Sequence edits to a minibinder against the copper chaperone PCu(A)C

The target was the copper chaperone PCu(A)C from Parvularcula, possibly a single domain of it.

Target sequence: MTLTYRIAKPMALCALLLAACGEAEVSSPAAAPLGSVGEAGAAIRVLDGRVRPMADGVSGTAGYLRITSDQDDAVISARSPLFKAVEVHEMKEADGVMRMRPVPRLPLPAGETVSLEPEGTHLMLIGADESLREGDSVPVTLTFESGQSLTLTLPVEEGR

Starting binder sequence: DPEDIVEFYFDAFDDIYEIYKKNPSKAEELAKIAEQMLITLEKYGKKILPEEEYEELRDNYIFLYYFLEEKVKQ

Computed backbone of the complex, before any changes:
């Protein structure tokens, strides 16, 4: 009785195998960086990033990205051919008061993900020559204290 | 007066952020205010304000506008 029920279970195995195969590939896209430079053990990787569309009547926008570095390093400059300047800025809240300051050197501690995001450190992209709309792309070159540089193509995306 | 305009813009920045902290649901309304201040600054401020103060205000308002827009979860 119970043996025949357990044998009948393999008849449904084909559907389970298909589901298992499909599930394994989901993790691969999350592991691919937006860009990288350097060899394994000394690589810098930008895991993801985006630029906001420019508001009508303005000449600049904000950008966000996540960076990891295998070794201690720092972002010391950024540039794009589409903008007069690309800068790293930091927003700090102290005693309920927001203060914003330029960050001429953004540390990248070894093995840590450094996030540029709306509530903290971010990119400012200033002095655009052309309008930016959702679906456009922005080339950005980051220069690191180690002497490496990385050119990214950041998607222009509306807010989430 | 240019110095009065600069002070008004910084005071408004602080007020917008404080109102947002107390009333996060107003993010969309506050973003529209920040956007209008940024548009006005871009249109007129470069001609009227000292270059360094105009650039500082522009950068702060670009940040404030997009910060608030990220908080509009609609």
């Amino acid at each position: 009785m119970t043996l025949t029920y357990r044998i009948a279970k393999p008849m449904a195995l084909c559907a389970l195998l298909l589901a298992a195969c499909g599930e394994a590939e989901v993790s691969s896209p999350a592991a691919a960086p937006l860009g990288s430079v350097g060899e394994a053990g000394a690589a810098i990787r930008v895991l993801d990033g985006r630029v906001r569309p420019m508001a009508d009547g303005v000449s600049g926008t904000a950008g966000y990205l996540r960076i990891t570095s295998d070794q201690d390093d720092a972002v010391i400059s950024a540039r794009s051919p589409l903008f007069k300047a690309v800068e790293v800025h930091e927003m700090k809240e102290a005693d309920g008061v927001m203060r914003m300051r330029p960050v001429p050197r953004l540390p990248l501690p070894a093995g840590e993900t450094v996030s540029l995001e709306p509530e903290g450190t971010h990119l400012m992209l200033i002095g655009a020559d052309e309008s930016l709309r959702e679906g456009d792309s922005v080339p950005v070159t980051l220069t690191f204290e180690s002497g490496q540089s990385l050119t990214l193509t950041l998607p222009v995306e509306e807010g989430r | 007066d240019p110095e009065d305009i600069v002070e008004f813009y910084f005071d408004a920045f602080d007020d917008i952020y404080e109102i947002y902290k107390k009333n996060p649901s107003k993010a969309e309304e506050l973003a529209k205010i920040a956007e209008q201040m940024l548009i006005t600054l871009e249109k007129y401020g470069k001609k009227i304000l000292p270059e360094e103060e105009y650039e500082e205000l522009r950068d702060n308002y670009i940040f404030l506008y997009y910060f608030l827009e990220e908080k509009v979860k609609q």

All structures and binding effects described here were predicted by computation, and none was measured.

Round 1. The edit F63->W altered a residue in binder helix 3 that lay against target M91, M98, M100 and H122. For this edit, the model expected binding to rise, and the variant became the reference. W63 kept three of these neighbours and hydrogen-bonded to the backbone of target P118. Tryptophan probably suited the site because it offers methionines a broad ring while adding an NH donor that phenylalanine lacks.

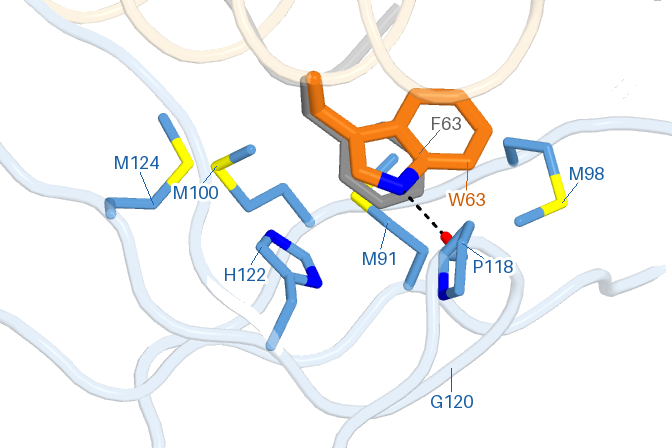
F63->W beside target M91, M98, M100, P118 and H122, with the old side chain gray, the new one orange and target residues blue. Dashes in these pictures mark polar contacts in a single prediction; the text goes by what most predictions agree on, which may be fewer bonds.

Round 2. In F13->E + L38->P, F13 of binder helix 1 had grazed target M91 and M98, and L38 of helix 2 had rested on target V58. The pair tended to worsen predicted binding greatly and was discarded. P38 still met V58, but binder E42 lost its contacts with target V58 and S59. Proline may have distorted the helix, or glutamate may have been ill suited to the methionine surface.

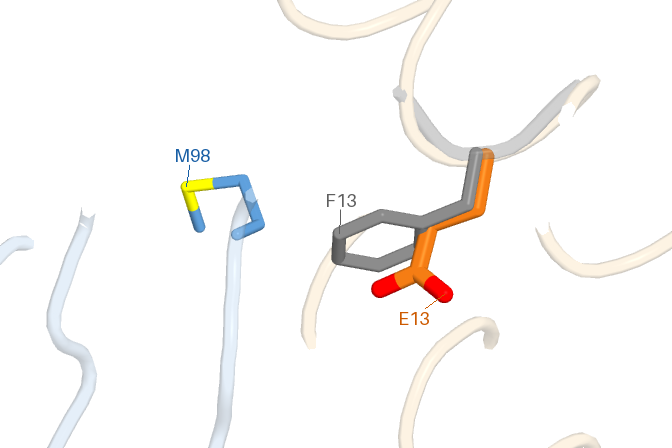
F13->E near target M98, with the old binder superposed on the new pose.

Round 3. In L38->H + E69->A, binder L38 had touched target V58, and E69 of helix 3 had formed a salt bridge with target R52 while lying near target E158. The prediction was that these edits weakened binding, so the reference stood. H38 remained on V58, but A69 could form no salt bridge, and binder E42 lost its hydrogen bond to the target S59 backbone. Either edit could have been responsible.

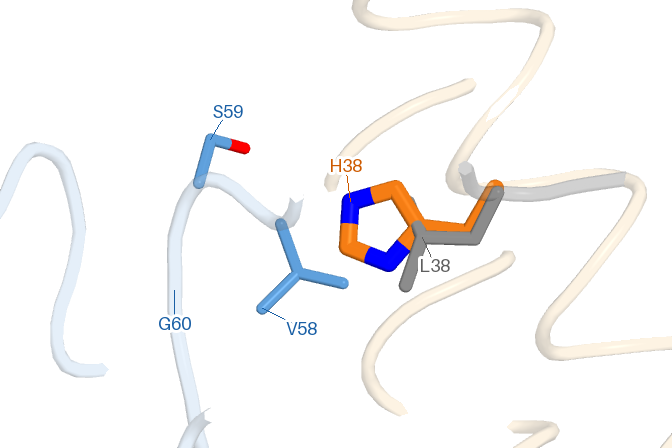
L38->H beside target V58, S59 and G60.

Round 4. L38->E + Y65->W changed the binder leucine on target V58 and a helix 3 tyrosine that skimmed target A55. With these edits, the modelled hold on the target loosened, and neither was kept. W65 reached V58 while E38 made little contact, and binder Y66 lost contacts with target P53 and A55. A carboxylate was plausibly a poor partner for valine, though the bulky tryptophan may also have interfered.

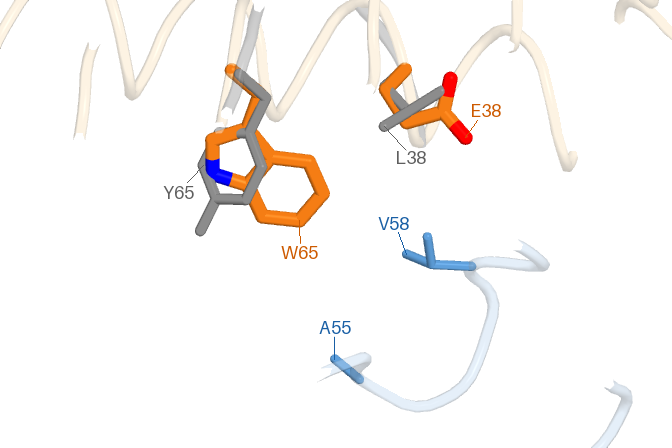
L38->E + Y65->W near target A55 and V58.

Round 5. F67->I + E70->R changed two residues of binder helix 3. F67 had covered target P118 and E119, and E70 had formed salt bridges with target R50 and R52. The variant was predicted to bind less strongly and was dropped. I67 kept both neighbours, whereas R70 paired with E119, which lost its bridge to binder K71. Giving up two arginine partners was the likelier cost, although the edits were not separated.

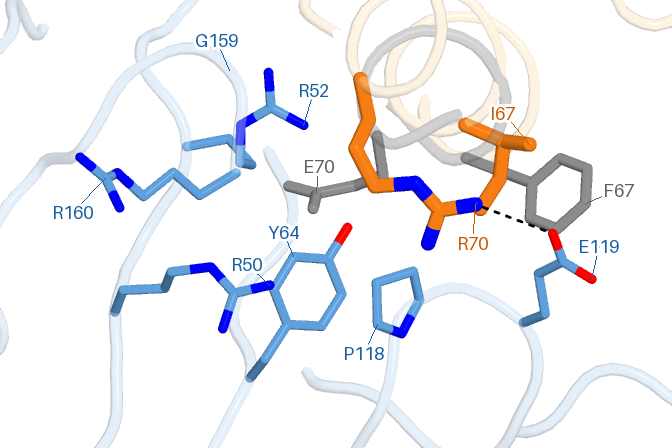
F67->I + E70->R among target R50, R52, Y64, P118 and E119.

Round 6. Y66->R replaced a tyrosine in binder helix 3 that contacted target R52, P53, T61 and A62 and hydrogen-bonded to the backbone of P53 and A55. Predicted binding worsened, leaving the reference in place. R66 kept the P53 hydrogen bond but lost the one to A55 and the contact with T61. Its positive charge beside R52 probably added repulsion to the loss of aromatic packing.

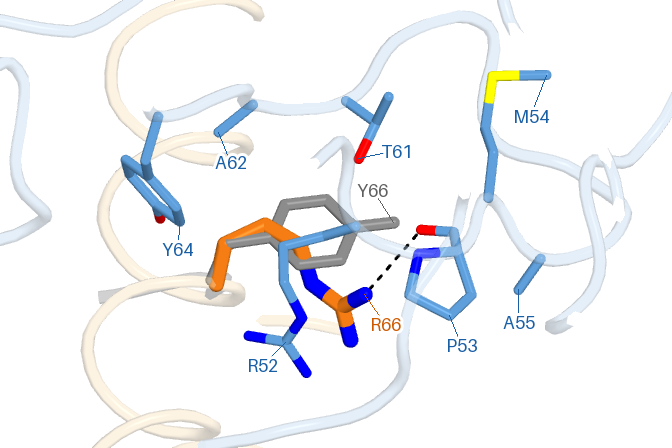
Y66->R beside target R52, P53, A55, T61 and A62.

Round 7. K21->Q replaced a lysine in binder helix 1 that formed a salt bridge with target E93. The model expected binding to hold, and the edit was not adopted. Q21 found no lasting partner, suggesting that the bridge contributed little, as is common for charge pairs exposed to water.

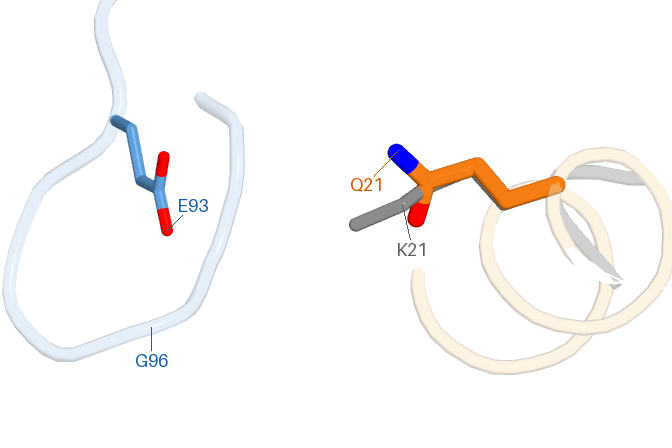
K21->Q near target E93 and G96.

Round 8. In D59->N + N60->Y, both old residues of binder helix 3 had touched target M100, and D59 had also met target M124 and lain near the like-charged E87. The pair tended to improve computed binding and gave the new reference. N59 added contact with target H89, while Y60 lay against target R99 and M100 and hydrogen-bonded to the M100 backbone. Relief of repulsion and the added ring may both have helped.

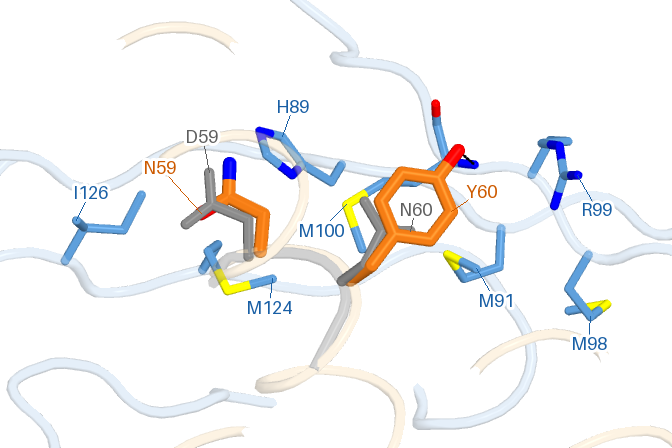
D59->N + N60->Y beside target H89, R99, M100 and M124.

Round 9. K21->R returned to the binder lysine paired with target E93. The prediction was that binding stayed about the same, and lysine was retained. R21 preserved the salt bridge, apparently with no benefit from its larger charged group.

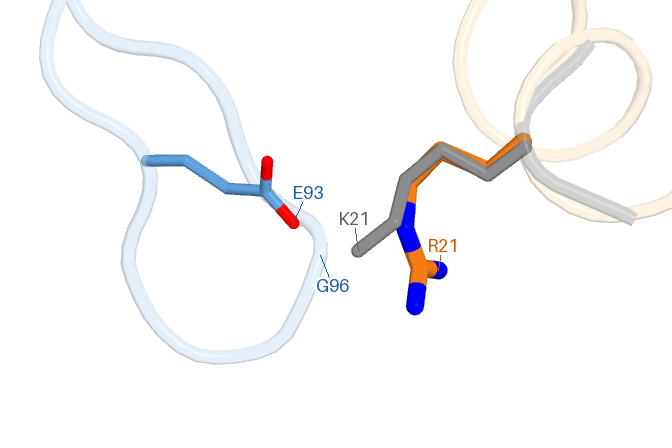
K21->R near target E93 and G96.

Round 10. In D14->Y + Q74->H, D14 of binder helix 1 had formed a salt bridge with target R99, and the terminal Q74 had brushed target G159. The modelled hold on the target was essentially unchanged, so the reference stood. Y14 made no persistent contact, and H74 only skimmed target G159 and R160. The R99 bridge therefore seemed dispensable.

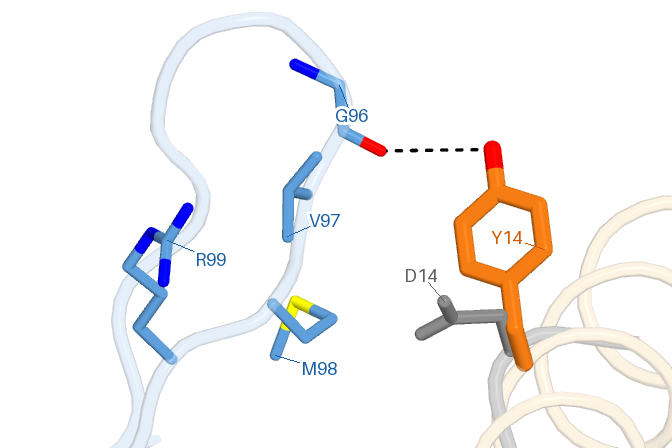
D14->Y near target V97, M98 and R99.

Round 11. F67->K replaced the binder ring lying on target P118 and E119. The variant was expected to bind less strongly and was set aside. K67 touched both residues and formed a salt bridge with E119, but binder K71 lost its own. The edit seemed merely to relocate a charge pair while sacrificing a hydrophobic cover for the proline.

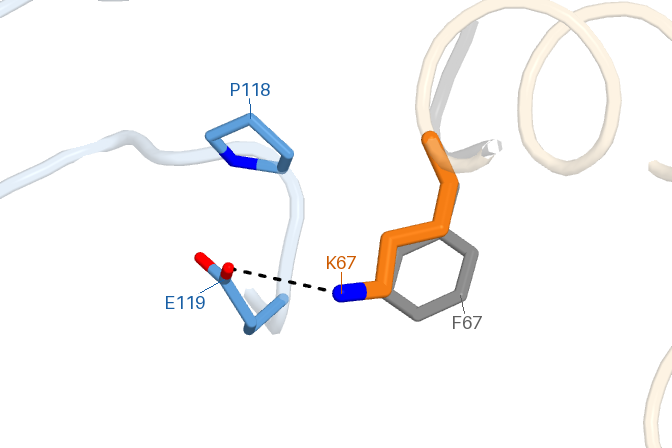
F67->K beside target P118 and E119.

Round 12. In I62->W + W63->M, I62 of binder helix 3 had contacted target G60, T61 and M124, and W63 had occupied the methionine patch and bonded to target P118. Predicted binding worsened sharply, and both edits were rejected. W62 spread onto target V58, S59 and I126, while M63 lost target H122 and the P118 hydrogen bond. Crowding at position 62, loss of the ring at 63, or both could explain the result.

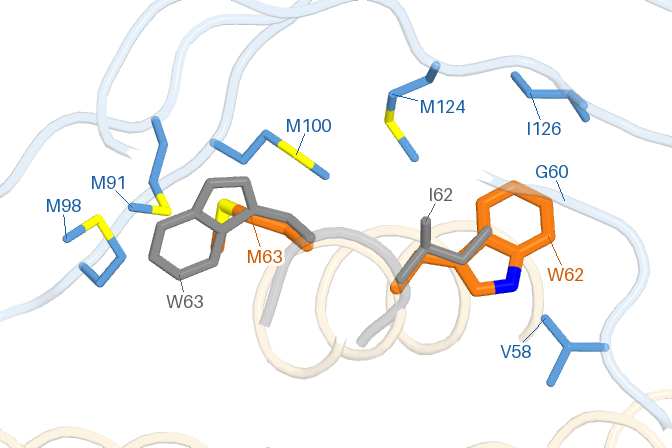
I62->W + W63->M among target V58, G60, M91, M98, M100, M124 and I126.

Round 13. E69->Y replaced a binder glutamate that, in this reference, lay near target E158 without a salt bridge. The model expected binding to fall, and glutamate was kept. Y69 only grazed target R52, E158 and R160. The contacts did not explain the decline, although E69 had paired with R52 in other models.

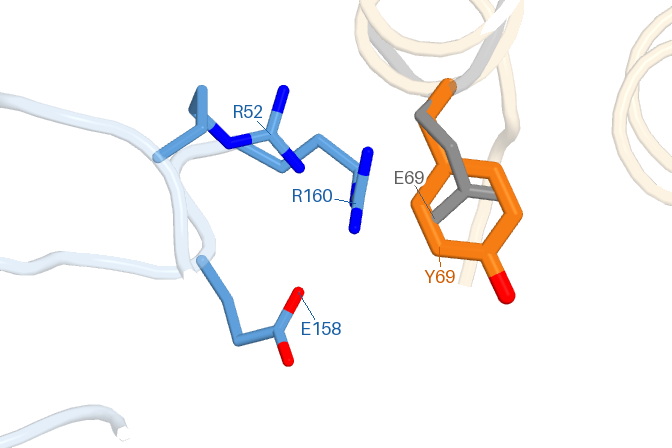
E69->Y near target R52, E158 and R160.

Round 14. K71->L + Q74->A altered the binder's C-terminal end, where K71 had formed a salt bridge with target E119 and Q74 had brushed target G159. The pair tended to worsen predicted binding greatly and was discarded. L71 had no stable partner, A74 skimmed target R160, and several distant contacts disappeared. Loss of the E119 bridge was the likelier cause, since position 74 had tolerated histidine, but neither edit was tried alone.

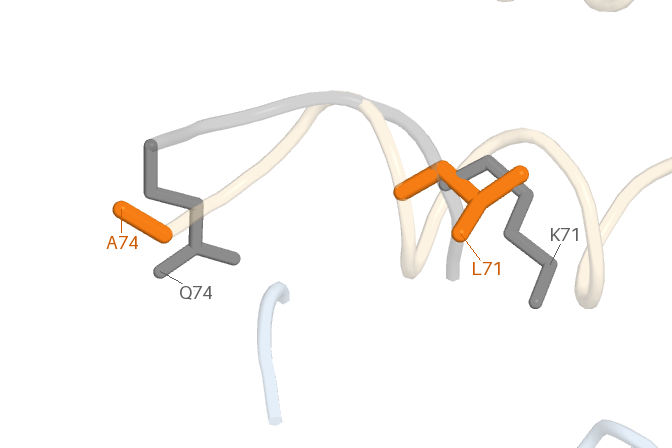
K71->L + Q74->A, with the old binder superposed on the new pose and no target residue near enough to draw.

Round 15. E70->K replaced the binder glutamate that paired with target R50 and R52 and lay against target Y64 and P118. The prediction was that binding weakened greatly, so the reference stood. K70 lost both bridges and sat near the like-charged R50, and a new bridge to target E119 did not compensate. Together with round 5, this suggested that the arginine pair called for an acidic partner.

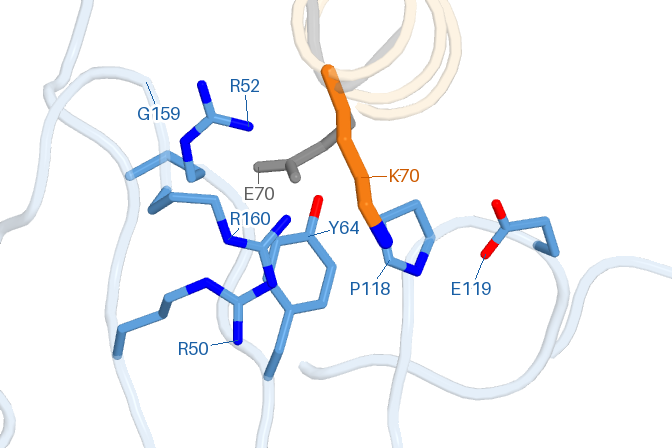
E70->K among target R50, R52, Y64, P118 and E119.

Round 16. In K21->Y + Y60->F, binder K21 had paired with target E93, and Y60 had touched target R99 and M100 and bonded to the M100 backbone. The modelled hold on the target loosened, and the edits were not kept. Y21 had no consistent contact, while F60 lay on target M91 and M100 without the hydrogen bond. Either lost polar interaction might have mattered.

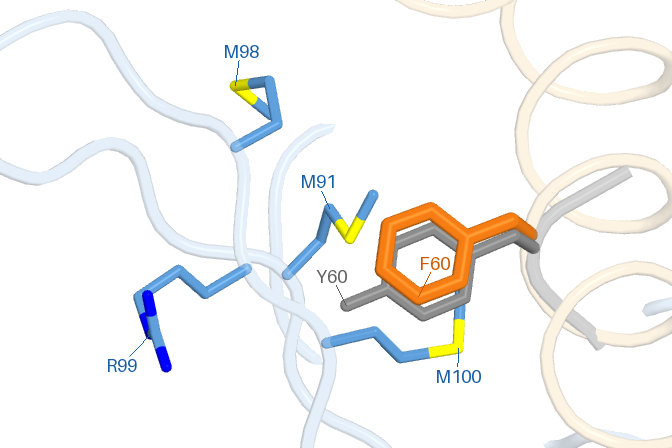
Y60->F beside target M91, M98, R99 and M100.

Round 17. K21->Y was applied alone to the binder lysine paired with target E93. The variant was predicted to bind about as strongly as the reference, which was retained. Y21 again found no partner. This pointed to Y60->F, and so to the missing hydroxyl, as the cause of the decline in round 16.

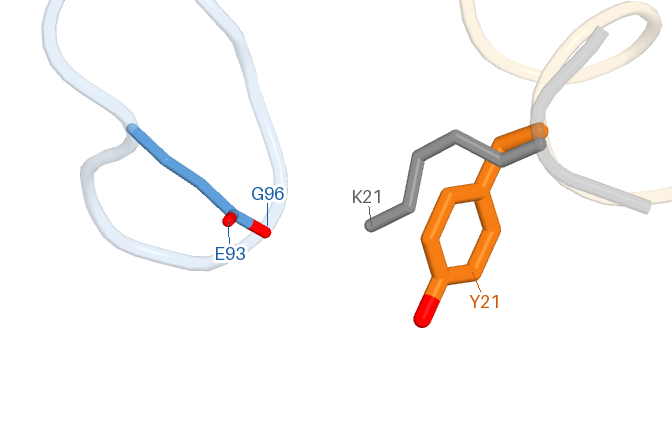
K21->Y near target E93 and G96.

Round 18. E35->Q + I39->T changed two residues of binder helix 2 that had lightly touched the target loop, E35 at A55 and I39 at D56, G57 and V58. Predicted binding held, and the edits were not carried forward. Q35 settled against target A55 and T39 against G57, but these small contacts apparently brought no net gain.

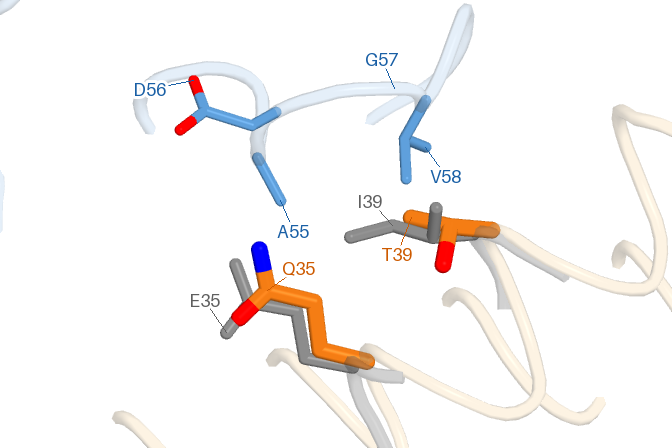
E35->Q + I39->T beside target A55, D56, G57 and V58.

Round 19. I62->Q replaced the binder isoleucine on target G60, T61 and M124. The model expected binding to rise, and the variant became the reference. Q62 stayed against G60 and hydrogen-bonded to the backbone of target T61 and L125. Binder Y66 exchanged its hydrogen bond to target P53 for one to G60, and binder E69 paired with target R52. The slender amide probably satisfied backbone groups that isoleucine could only cover.

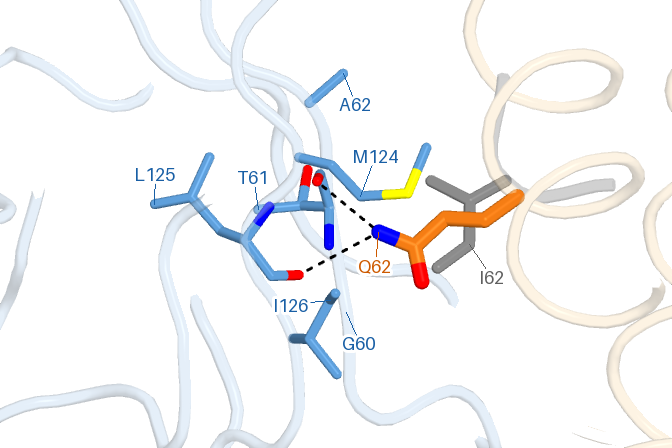
I62->Q beside target G60, T61, M124 and L125.

The best design carried D59->N + N60->Y + I62->Q + F63->W, all in helix 3. Its predicted binding was much better than that of the starting binder, and its interface was modelled with confidence.

Final binder sequence: DPEDIVEFYFDAFDDIYEIYKKNPSKAEELAKIAEQMLITLEKYGKKILPEEEYEELRNYYQWLYYFLEEKVKQ

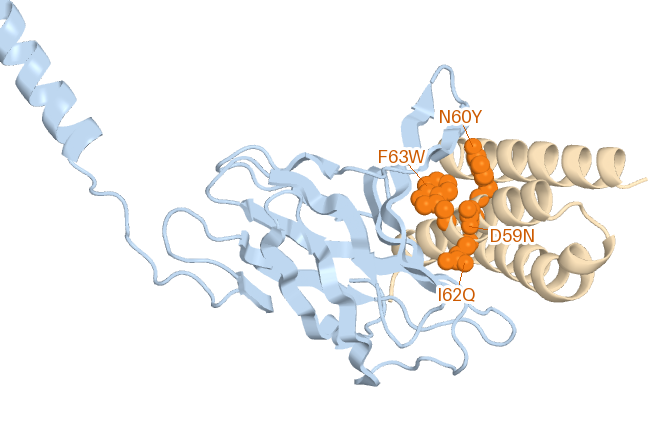
The final complex, with the target pale blue, the binder pale orange and side chains that differ from the start shown as orange spheres.

The predictions favored an interface carried by binder helix 3, with side chains that both packed and hydrogen-bonded to the target backbone. These were tryptophan at 63 among target M91, M98, M100 and H122, tyrosine at 60 on M100, glutamine at 62 beside T61 and L125, and tyrosine at 66 beside R52 and A55. They also favored phenylalanine at 67 over target P118, glutamate at 70 facing R50 and R52, and glutamate over tyrosine at 69. Evidence from paired edits alone supported neutral asparagine at 59, lysine at 71 facing target E119, and leucine at 38 on target V58.

Binder positions 14, 21, 35 and 39 appeared tolerant. The predictions weighed against positive charge at 66, 67 or 70, removal of the hydroxyl at 60 and, less certainly, proline within helix 2 or a bulky ring at 62.